# Mutating a minibinder on the β-sheet of a chorismate mutase

The target was a chorismate mutase from Spirochaetales, an enzyme that converts chorismate to prephenate in aromatic amino acid biosynthesis. The site lay across its β-strands and adjoining loops.

Target sequence: MMGEKQLFAIRGAVQCRNEAADITDQVSGLYDEILRLNSLDEEAIVSVVFSVTGDLDEKNPAAALRQSGRAQNLALFAVQEARVKGGLERTIRVLIHCYLPPETEIRHSYRNGAEVLRPDRAP

Starting 68-residue minibinder: GKVYALEFEVPYDFTEEDLEDAEAQAEEFKEKYAGDDDAVLGFLFNKKGEYLGSFLIDKNGQKVFHPN

Predicted complex (target, then binder):
């Protein structure tokens, strides 16, 4: 039986310069890669949650994604990341809730300096 | 469907019980106010306003939690 889907959460992150154009480029590229790696259609997305470090204040990543022509009908959210000593600077993280086939092997995406955040094991 | 966003205050070192309490409140909200195709996204913050994680309750009542 084809068609049964399950709720997943897909993670990703990028580092950016604190410039509206770079934030837009990096956020859009991260989003595109997540969709490509997981064969994910926007219609299957429930929500997109960004978190952003305080040193990236030139552009809201949710607004950047929308204004780039993506996610036109999706629920987008952005929150400010907790400040942690030694944490990675200039970082935008994303969490996408979506429906995919139960046997899907989720592919997370970490780009442009955020590769150090790649999880060793997903629970 | 719509996604309703709720915010919950929890301590920085919140427990599974704290999470379960927030999820239960979100589920009650969903039952009382949301349509059948809607979902609820819960954001957890500490008293300093620091983001600690989020959970989703989807249209079928399936729940997932993701720490920051």
């Amino acid at each position: 039986m084809m068609g049964e889907k399950q709720l997943f959460a897909i993670r990703g992150a990028v580092q950016c310069r604190n410039e509206a154009a770079d934030i837009t480029d990096q956020v859009s590229g991260l989003y595109d890669e997540i969709l490509r790696l997981n064969s994910l259609d926007e219609e299957a997305i429930v929500s997109v949650v960004f978190s952003v470090t305080g040193d990236l204040d030139e552009k809201n990543p949710a607004a950047a994604l929308r204004q780039s022509g993506r996610a036109q009908n999706l629920a987008l959210f952005a929150v400010q990341e907790a400040r942690v000593k030694g944490g990675l600077e200039r970082t935008i993280r994303v969490l996408i809730h979506c429906y995919l086939p139960p046997e899907t092997e989720i592919r997370h995406s970490y780009r442009n300096g955020a590769e150090v955040l790649r999880p060793d094991r997903a629970p | 469907g719509k996604v309703y966003a709720l915010e919950f205050e929890v301590p920085y070192d919140f427990t599974e019980e704290d999470l379960e309490d927030a999820e239960a409140q979100a589920e009650e909200f969903k039952e009382k106010y949301a349509g059948d195709d809607d979902a609820v996204l819960g954001f957890l913050f500490n008293k300093k306003g620091e983001y600690l994680g989020s959970f989703l309750i989807d249209k079928n009542g399936q729940k997932v939690f993701h720490p920051n």

On the target, Val49, Phe77 and Val79 formed a hydrophobic patch, while Leu7, Val46, His97 and Tyr99 made up another part of the site. Arg11, Leu95 and the stretch from Gln80 to Ala82 also faced the binder, which approached with four strands.

Nothing was measured in the lab, so structures and outcomes alike were computer predictions. Each trial was built on and compared with the reference, the best design up to that point.

## Around target Val46, Phe77 and Tyr99

Trial 1 combined V3Q, F45R and N68H and ranked far lower than the starting design. Binder Val3, on strand 1, had rested against target Ala75 and Phe77. Glutamine kept Ala75 and reached Val46, hydrogen-bonding to its backbone, but left Phe77. Binder Arg45 lost the phenylalanine's light touch on target Val79, and His68 grazed only target Ser51. Polar groups near the hydrophobic patch may have been costly, but no single mutation could be blamed.

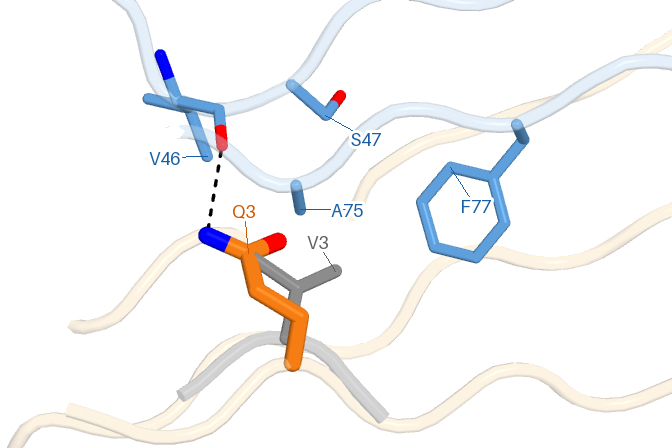
V3Q with target Val46, Ser47, Ala75 and Phe77, showing the old side chain in gray, the new one in orange and target residues in blue. The close-ups each come from a single predicted structure, whose polar contacts are dashed; the text follows the consensus of the predictions, so the two can differ.

In trial 2, D58H was predicted to destabilize the complex severely. Binder Asp58, on strand 3, had lain against target Leu7 and Tyr99 and hydrogen-bonded to the tyrosine. With histidine, the binder could not be placed reliably. A compact carboxylate is a good acceptor for a tyrosine hydroxyl, and the bulkier ring probably could not reproduce that geometry.

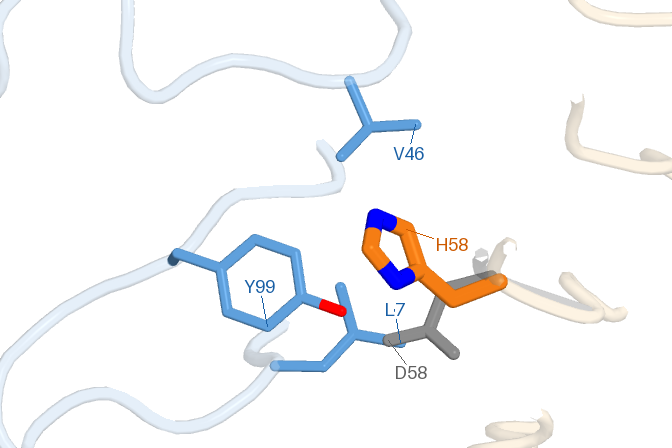
D58H beside target Leu7, Val46 and Tyr99.

Trial 3, A39E, also ranked far lower. Binder Ala39, on strand 2, had only brushed target Val46. Glutamate packed against that valine and hydrogen-bonded to target Tyr99, but binder Leu41 came away from target Val49. The new contacts apparently did not pay for the lost packing and a charge beside a nonpolar side chain.

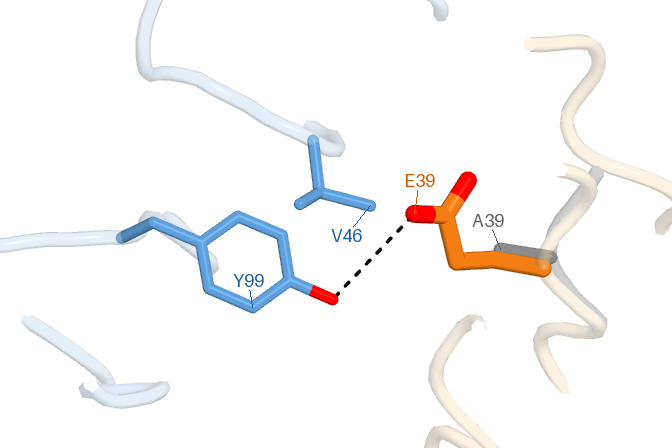
A39E with target Val46 and Tyr99.

Trial 4 brought together A5M, F43Y and K59E, and the variant was predicted to bind much worse. Binder Ala5 had contacted target Phe77, binder Phe43 had covered the hydrophobic patch, and Lys59, in a binder loop, had skimmed target Tyr99. No dependable binding mode emerged. Extra bulk or a buried hydroxyl at the patch could explain this, though neither was tested alone. The starting design remained the reference.

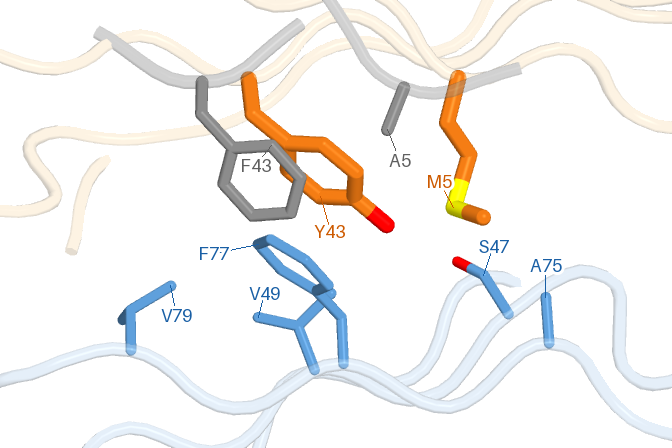
F43Y and A5M facing target Val49, Ala75, Phe77 and Val79.

## Strand 4 and target Arg11

Trial 5 introduced H66D, which was predicted to stabilize the complex and became the reference. Binder His66 had leaned on target Arg11 and Leu95. Aspartate kept the leucine contact and formed a salt bridge with the arginine, so matching that positive charge was the likely source of the gain.

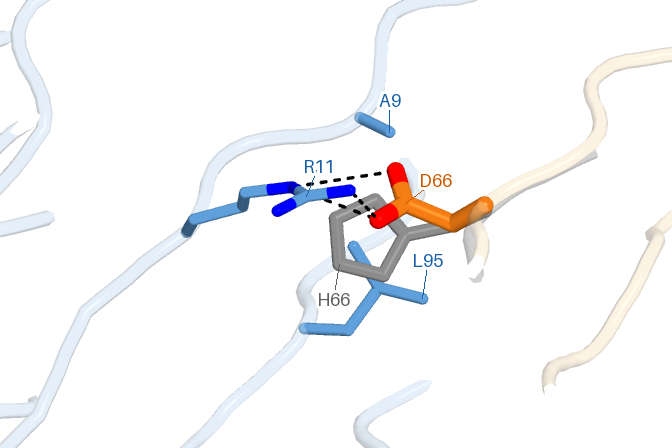
H66D among target Ala9, Arg11 and Leu95.

## Strand 3 and the binder's loops

Y12E, in trial 6, left the ranking essentially unchanged and was not kept. Neither tyrosine nor glutamate at this loop position made a lasting contact with the target, so the added charge had no evident partner.

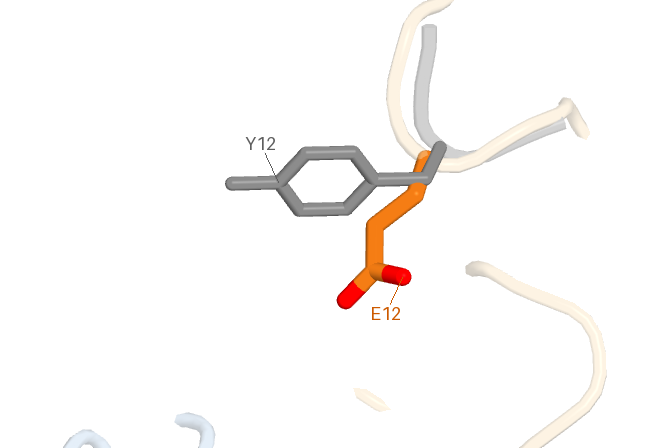
Y12E, with no target residue near enough to draw.

Trial 7, G53A, ranked higher and was carried forward. Neither glycine nor alanine at this strand 3 position engaged the target steadily. Elsewhere, however, binder Phe45 settled onto target Val79, and binder Tyr51 gained a main-chain hydrogen bond with the backbone of target Gln80. Alanine restricts a backbone more than glycine does, so it may have steadied the strand for pairing with the target.

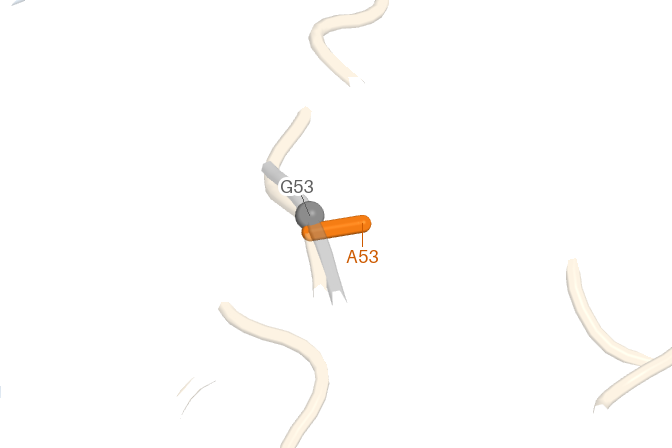
G53A, with no target residue within drawing range.

With L56Q in trial 8, predicted binding became far worse. Binder Leu56, further along strand 3, had nestled among target Leu7, Val46 and His97, whereas the variant had no trustworthy placement. Glutamine would have had to shed water from its amide in largely nonpolar surroundings, a plausible reason for the loss.

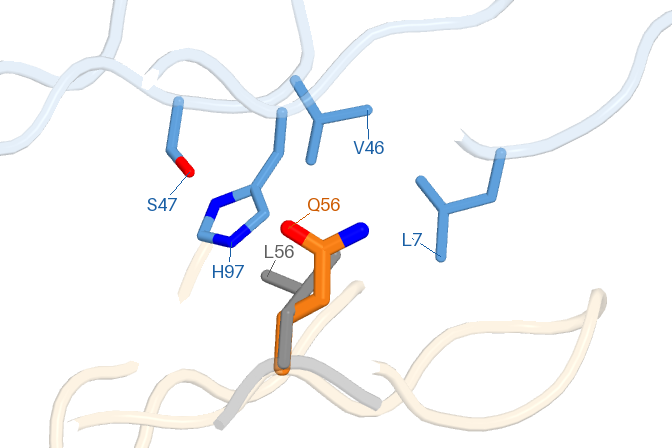
L56Q laid onto the reference pose, with target Leu7, Val46, Ser47 and His97.

Trial 9 made Y12D, which ranked about level with the reference and was not adopted. Binder Tyr12 now grazed target Val84, and aspartate gave up that contact at no evident cost.

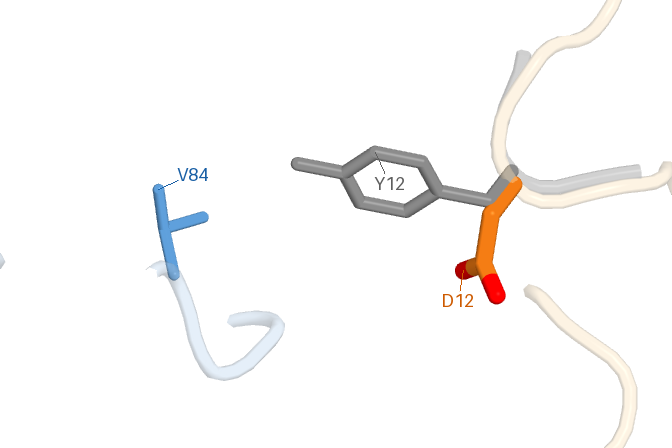
Y12D near target Val84.

In trial 10, N68D was predicted to bind worse. The binder's C-terminal Asn68 had lightly touched target Ser51, Glu81 and Arg93, while aspartate retained only a faint contact with Arg93. No salt bridge appeared, and repulsion from Glu81 may have outweighed any attraction to the arginine.

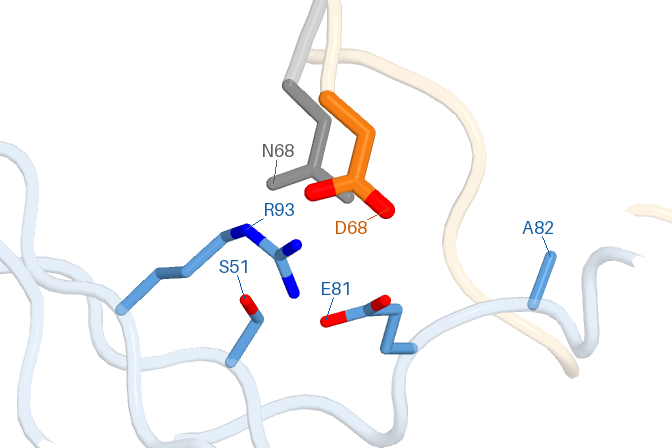
N68D with target Ser51, Glu81, Ala82 and Arg93.

Y51H ranked lower in trial 11. Binder Tyr51 had packed against target Ser51 and Val79 while its backbone hydrogen-bonded to those of Gln80 and Ala82. Histidine held on to Val79 and Gln80 but lost the serine contact and the Ala82 bond. The smaller, more polar ring perhaps seated the strand less well, which would explain how a side-chain change could disturb backbone pairing.

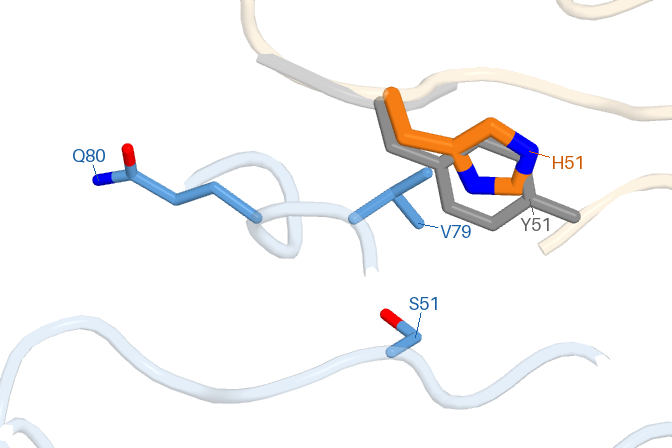
Y51H against target Ser51, Val79 and Gln80.

## Strands 4 and 2

Trial 12, F65M, was predicted to destabilize the complex greatly. Binder Phe65, on strand 4, had made only glancing contact with target Arg11. Methionine had no persistent target partner, and neighbouring binder Val64 picked up target His97. These small shifts did not explain so large a loss, although the ring might have supported the binder's own fold.

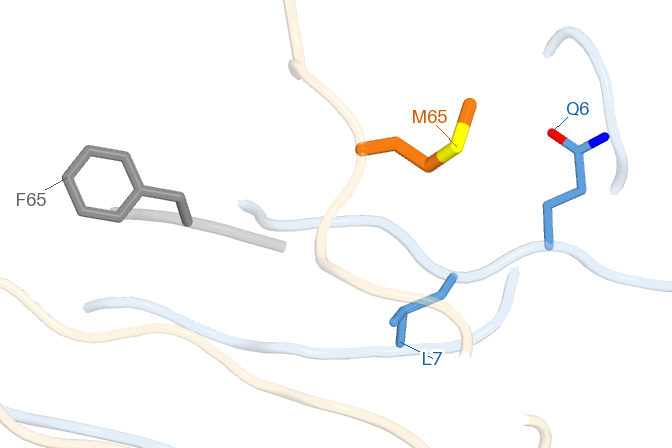
F65M with the old binder laid onto the new pose, beside target Gln6 and Leu7.

Trial 13 tested F43K, and the design fell far down the ranking. From strand 2, binder Phe43 had spanned target Val49, Phe77 and Val79. With lysine, the binder's position became uncertain. A flexible, charged chain was presumably a poor substitute for a flat nonpolar ring on this patch.

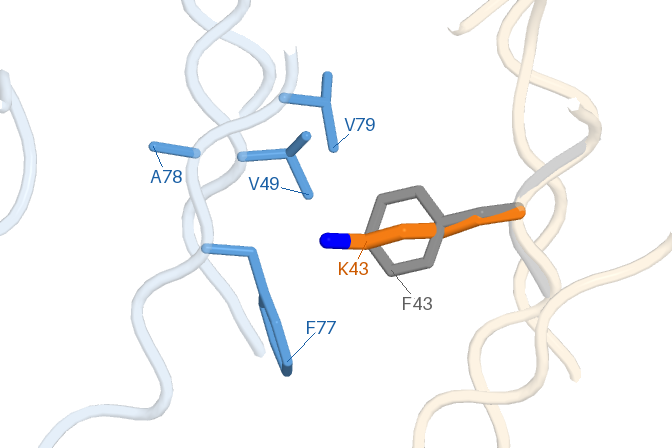
F43K laid onto the reference pose, with target Val49, Phe77, Ala78 and Val79.

F43A, in trial 14, was likewise predicted to bind far worse. Alanine maintained none of the ring's contacts with the target. Since it added no charge, the result suggested that the position needed enough bulk to reach the patch as well as nonpolar chemistry.

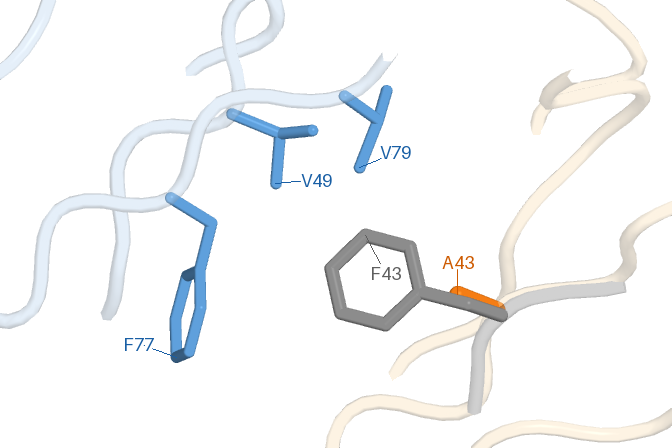
F43A opposite target Val49, Phe77 and Val79.

Trial 15 combined Y12A, F45L and P67Q and ranked higher, so all three entered the reference. Binder Ala12 lost the tyrosine's brush with target Val84, and Leu45 gave up the phenylalanine's packing against target Val79. In the binder's tail, Gln67 only skimmed target Arg11, as proline had. Meanwhile binder Glu50 gained contact with target Gln80, and binder Tyr51 left target Ser51. Strand 3 may have resettled, but the contacts did not clearly explain the gain, and no mutation could be credited alone.

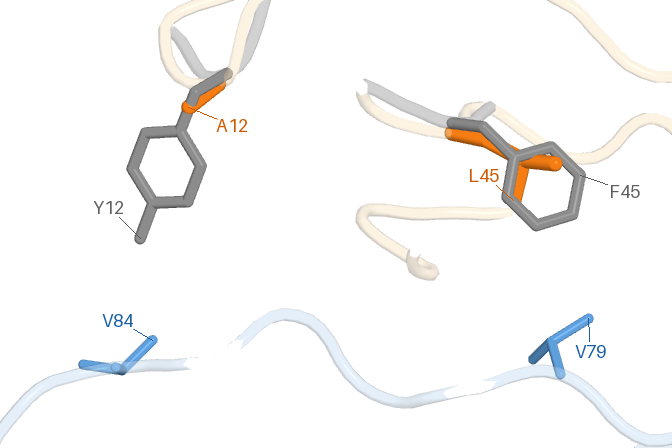
F45L and Y12A with target Val79 and Val84.

## Across the binder's sheet

In trial 16, A5M, L52V and D66L together were predicted to destabilize the complex strongly. Binder Met5 still met target Phe77, and Val52 lost the leucine's faint contact with target Ala82. Binder Leu66 lay against target Ala9 and Leu95, but the salt bridge to Arg11 was gone. Given trial 5, that loss was a natural suspect, although the other mutations could have contributed.

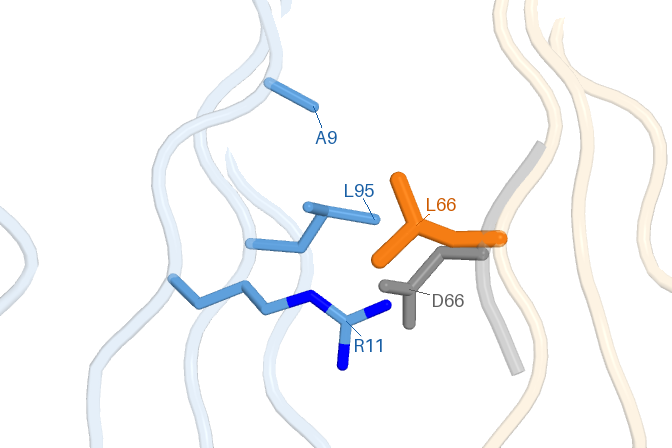
D66L among target Ala9, Arg11 and Leu95.

Trial 17, A39N, made no appreciable difference to the ranking, and the reference kept its alanine. Asparagine turned the light touch on target Val46 into proper packing, as glutamate had. The contrast suggested that glutamate's charge or extra length had been the trouble, and that a closer contact with Val46 here offered little by itself.

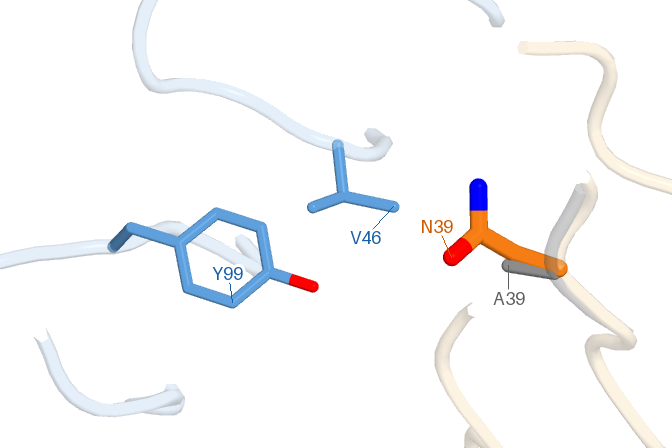
A39N beside target Val46 and Tyr99.

Trial 18 introduced E50Y, which ranked far lower. Binder Glu50 had run along target Gln80, Glu81 and Ala82, and the tyrosine variant found no convincing pose. The glutamate had shown no salt bridge with the target, so the trouble may have been a rigid ring crowding the segment that paired with binder Tyr51.

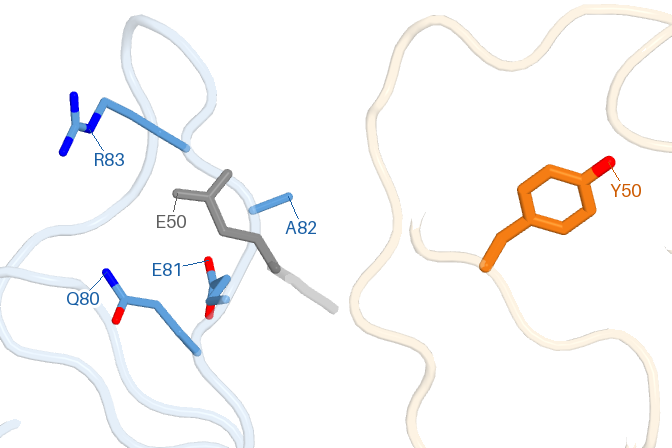
E50Y laid onto the reference pose, with target Gln80, Glu81, Ala82 and Arg83.

L56Y, in trial 19, was predicted to bind much worse. Like leucine, tyrosine contacted target Leu7, Val46 and His97. Binder Val3, however, lost target Val46, while binder Asn68 closed onto target Arg93. The larger side chain may have tilted the binder. Together with L56Q, this pointed to a pocket sensitive to both size and polarity.

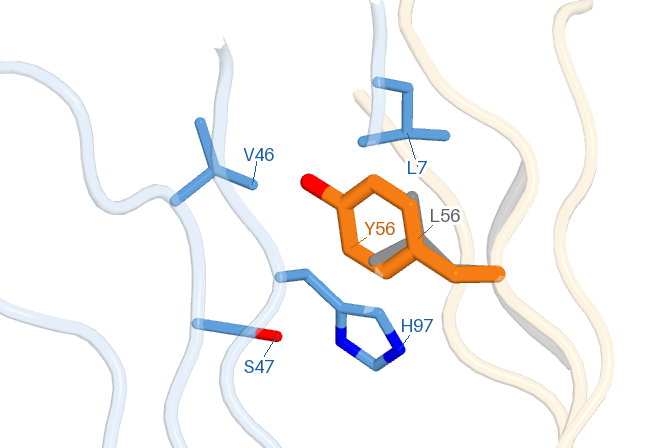
L56Y with target Leu7, Val46, Ser47 and His97.

## The whole interface

The best design was that of trial 15, carrying Y12A, F45L, G53A, H66D and P67Q. It ranked far higher than the start, and its interface was predicted with confidence.

Final sequence: GKVYALEFEVPADFTEEDLEDAEAQAEEFKEKYAGDDDAVLGFLLNKKGEYLASFLIDKNGQKVFDQN

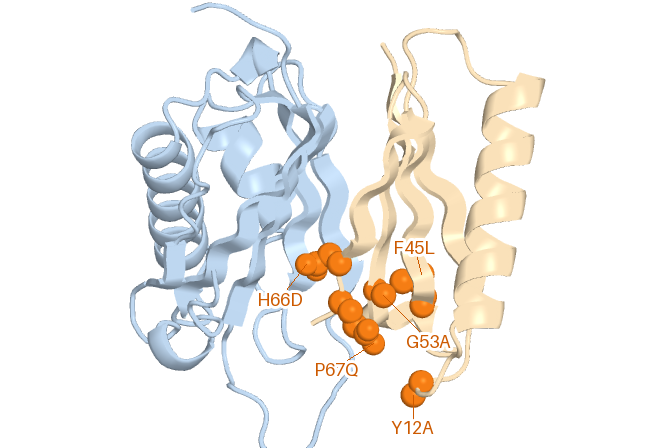
The final complex, with the target in pale blue, the binder in pale orange and side chains that differ from the start as orange spheres.

The predictions favored a nonpolar binder face, built from Val3, Ala5, Leu41 and Phe43, over the target's Val49, Phe77 and Val79, with a large hydrophobic ring at position 43. They also favored leucine at binder position 56, among target Leu7, Val46 and His97, with binder Val64 helping to cover Leu7.

The preferred polar contacts had specific partners: binder Asp58 with target Tyr99, and binder Asp66 with target Arg11. Along target Gln80 to Ala82, the predictions favored binder Glu50 and Tyr51, the latter pairing backbone to backbone. Binder Ala53 and Phe65 mattered despite little direct contact, whereas position 12 tolerated change.

The changes to avoid, by these predictions, were a charged or small residue at binder position 43, a polar or oversized one at 56, a bulky ring at 50, and histidine at 51 or 58. Acidic residues at 39 and 68, where no salt bridge formed, were also disfavored.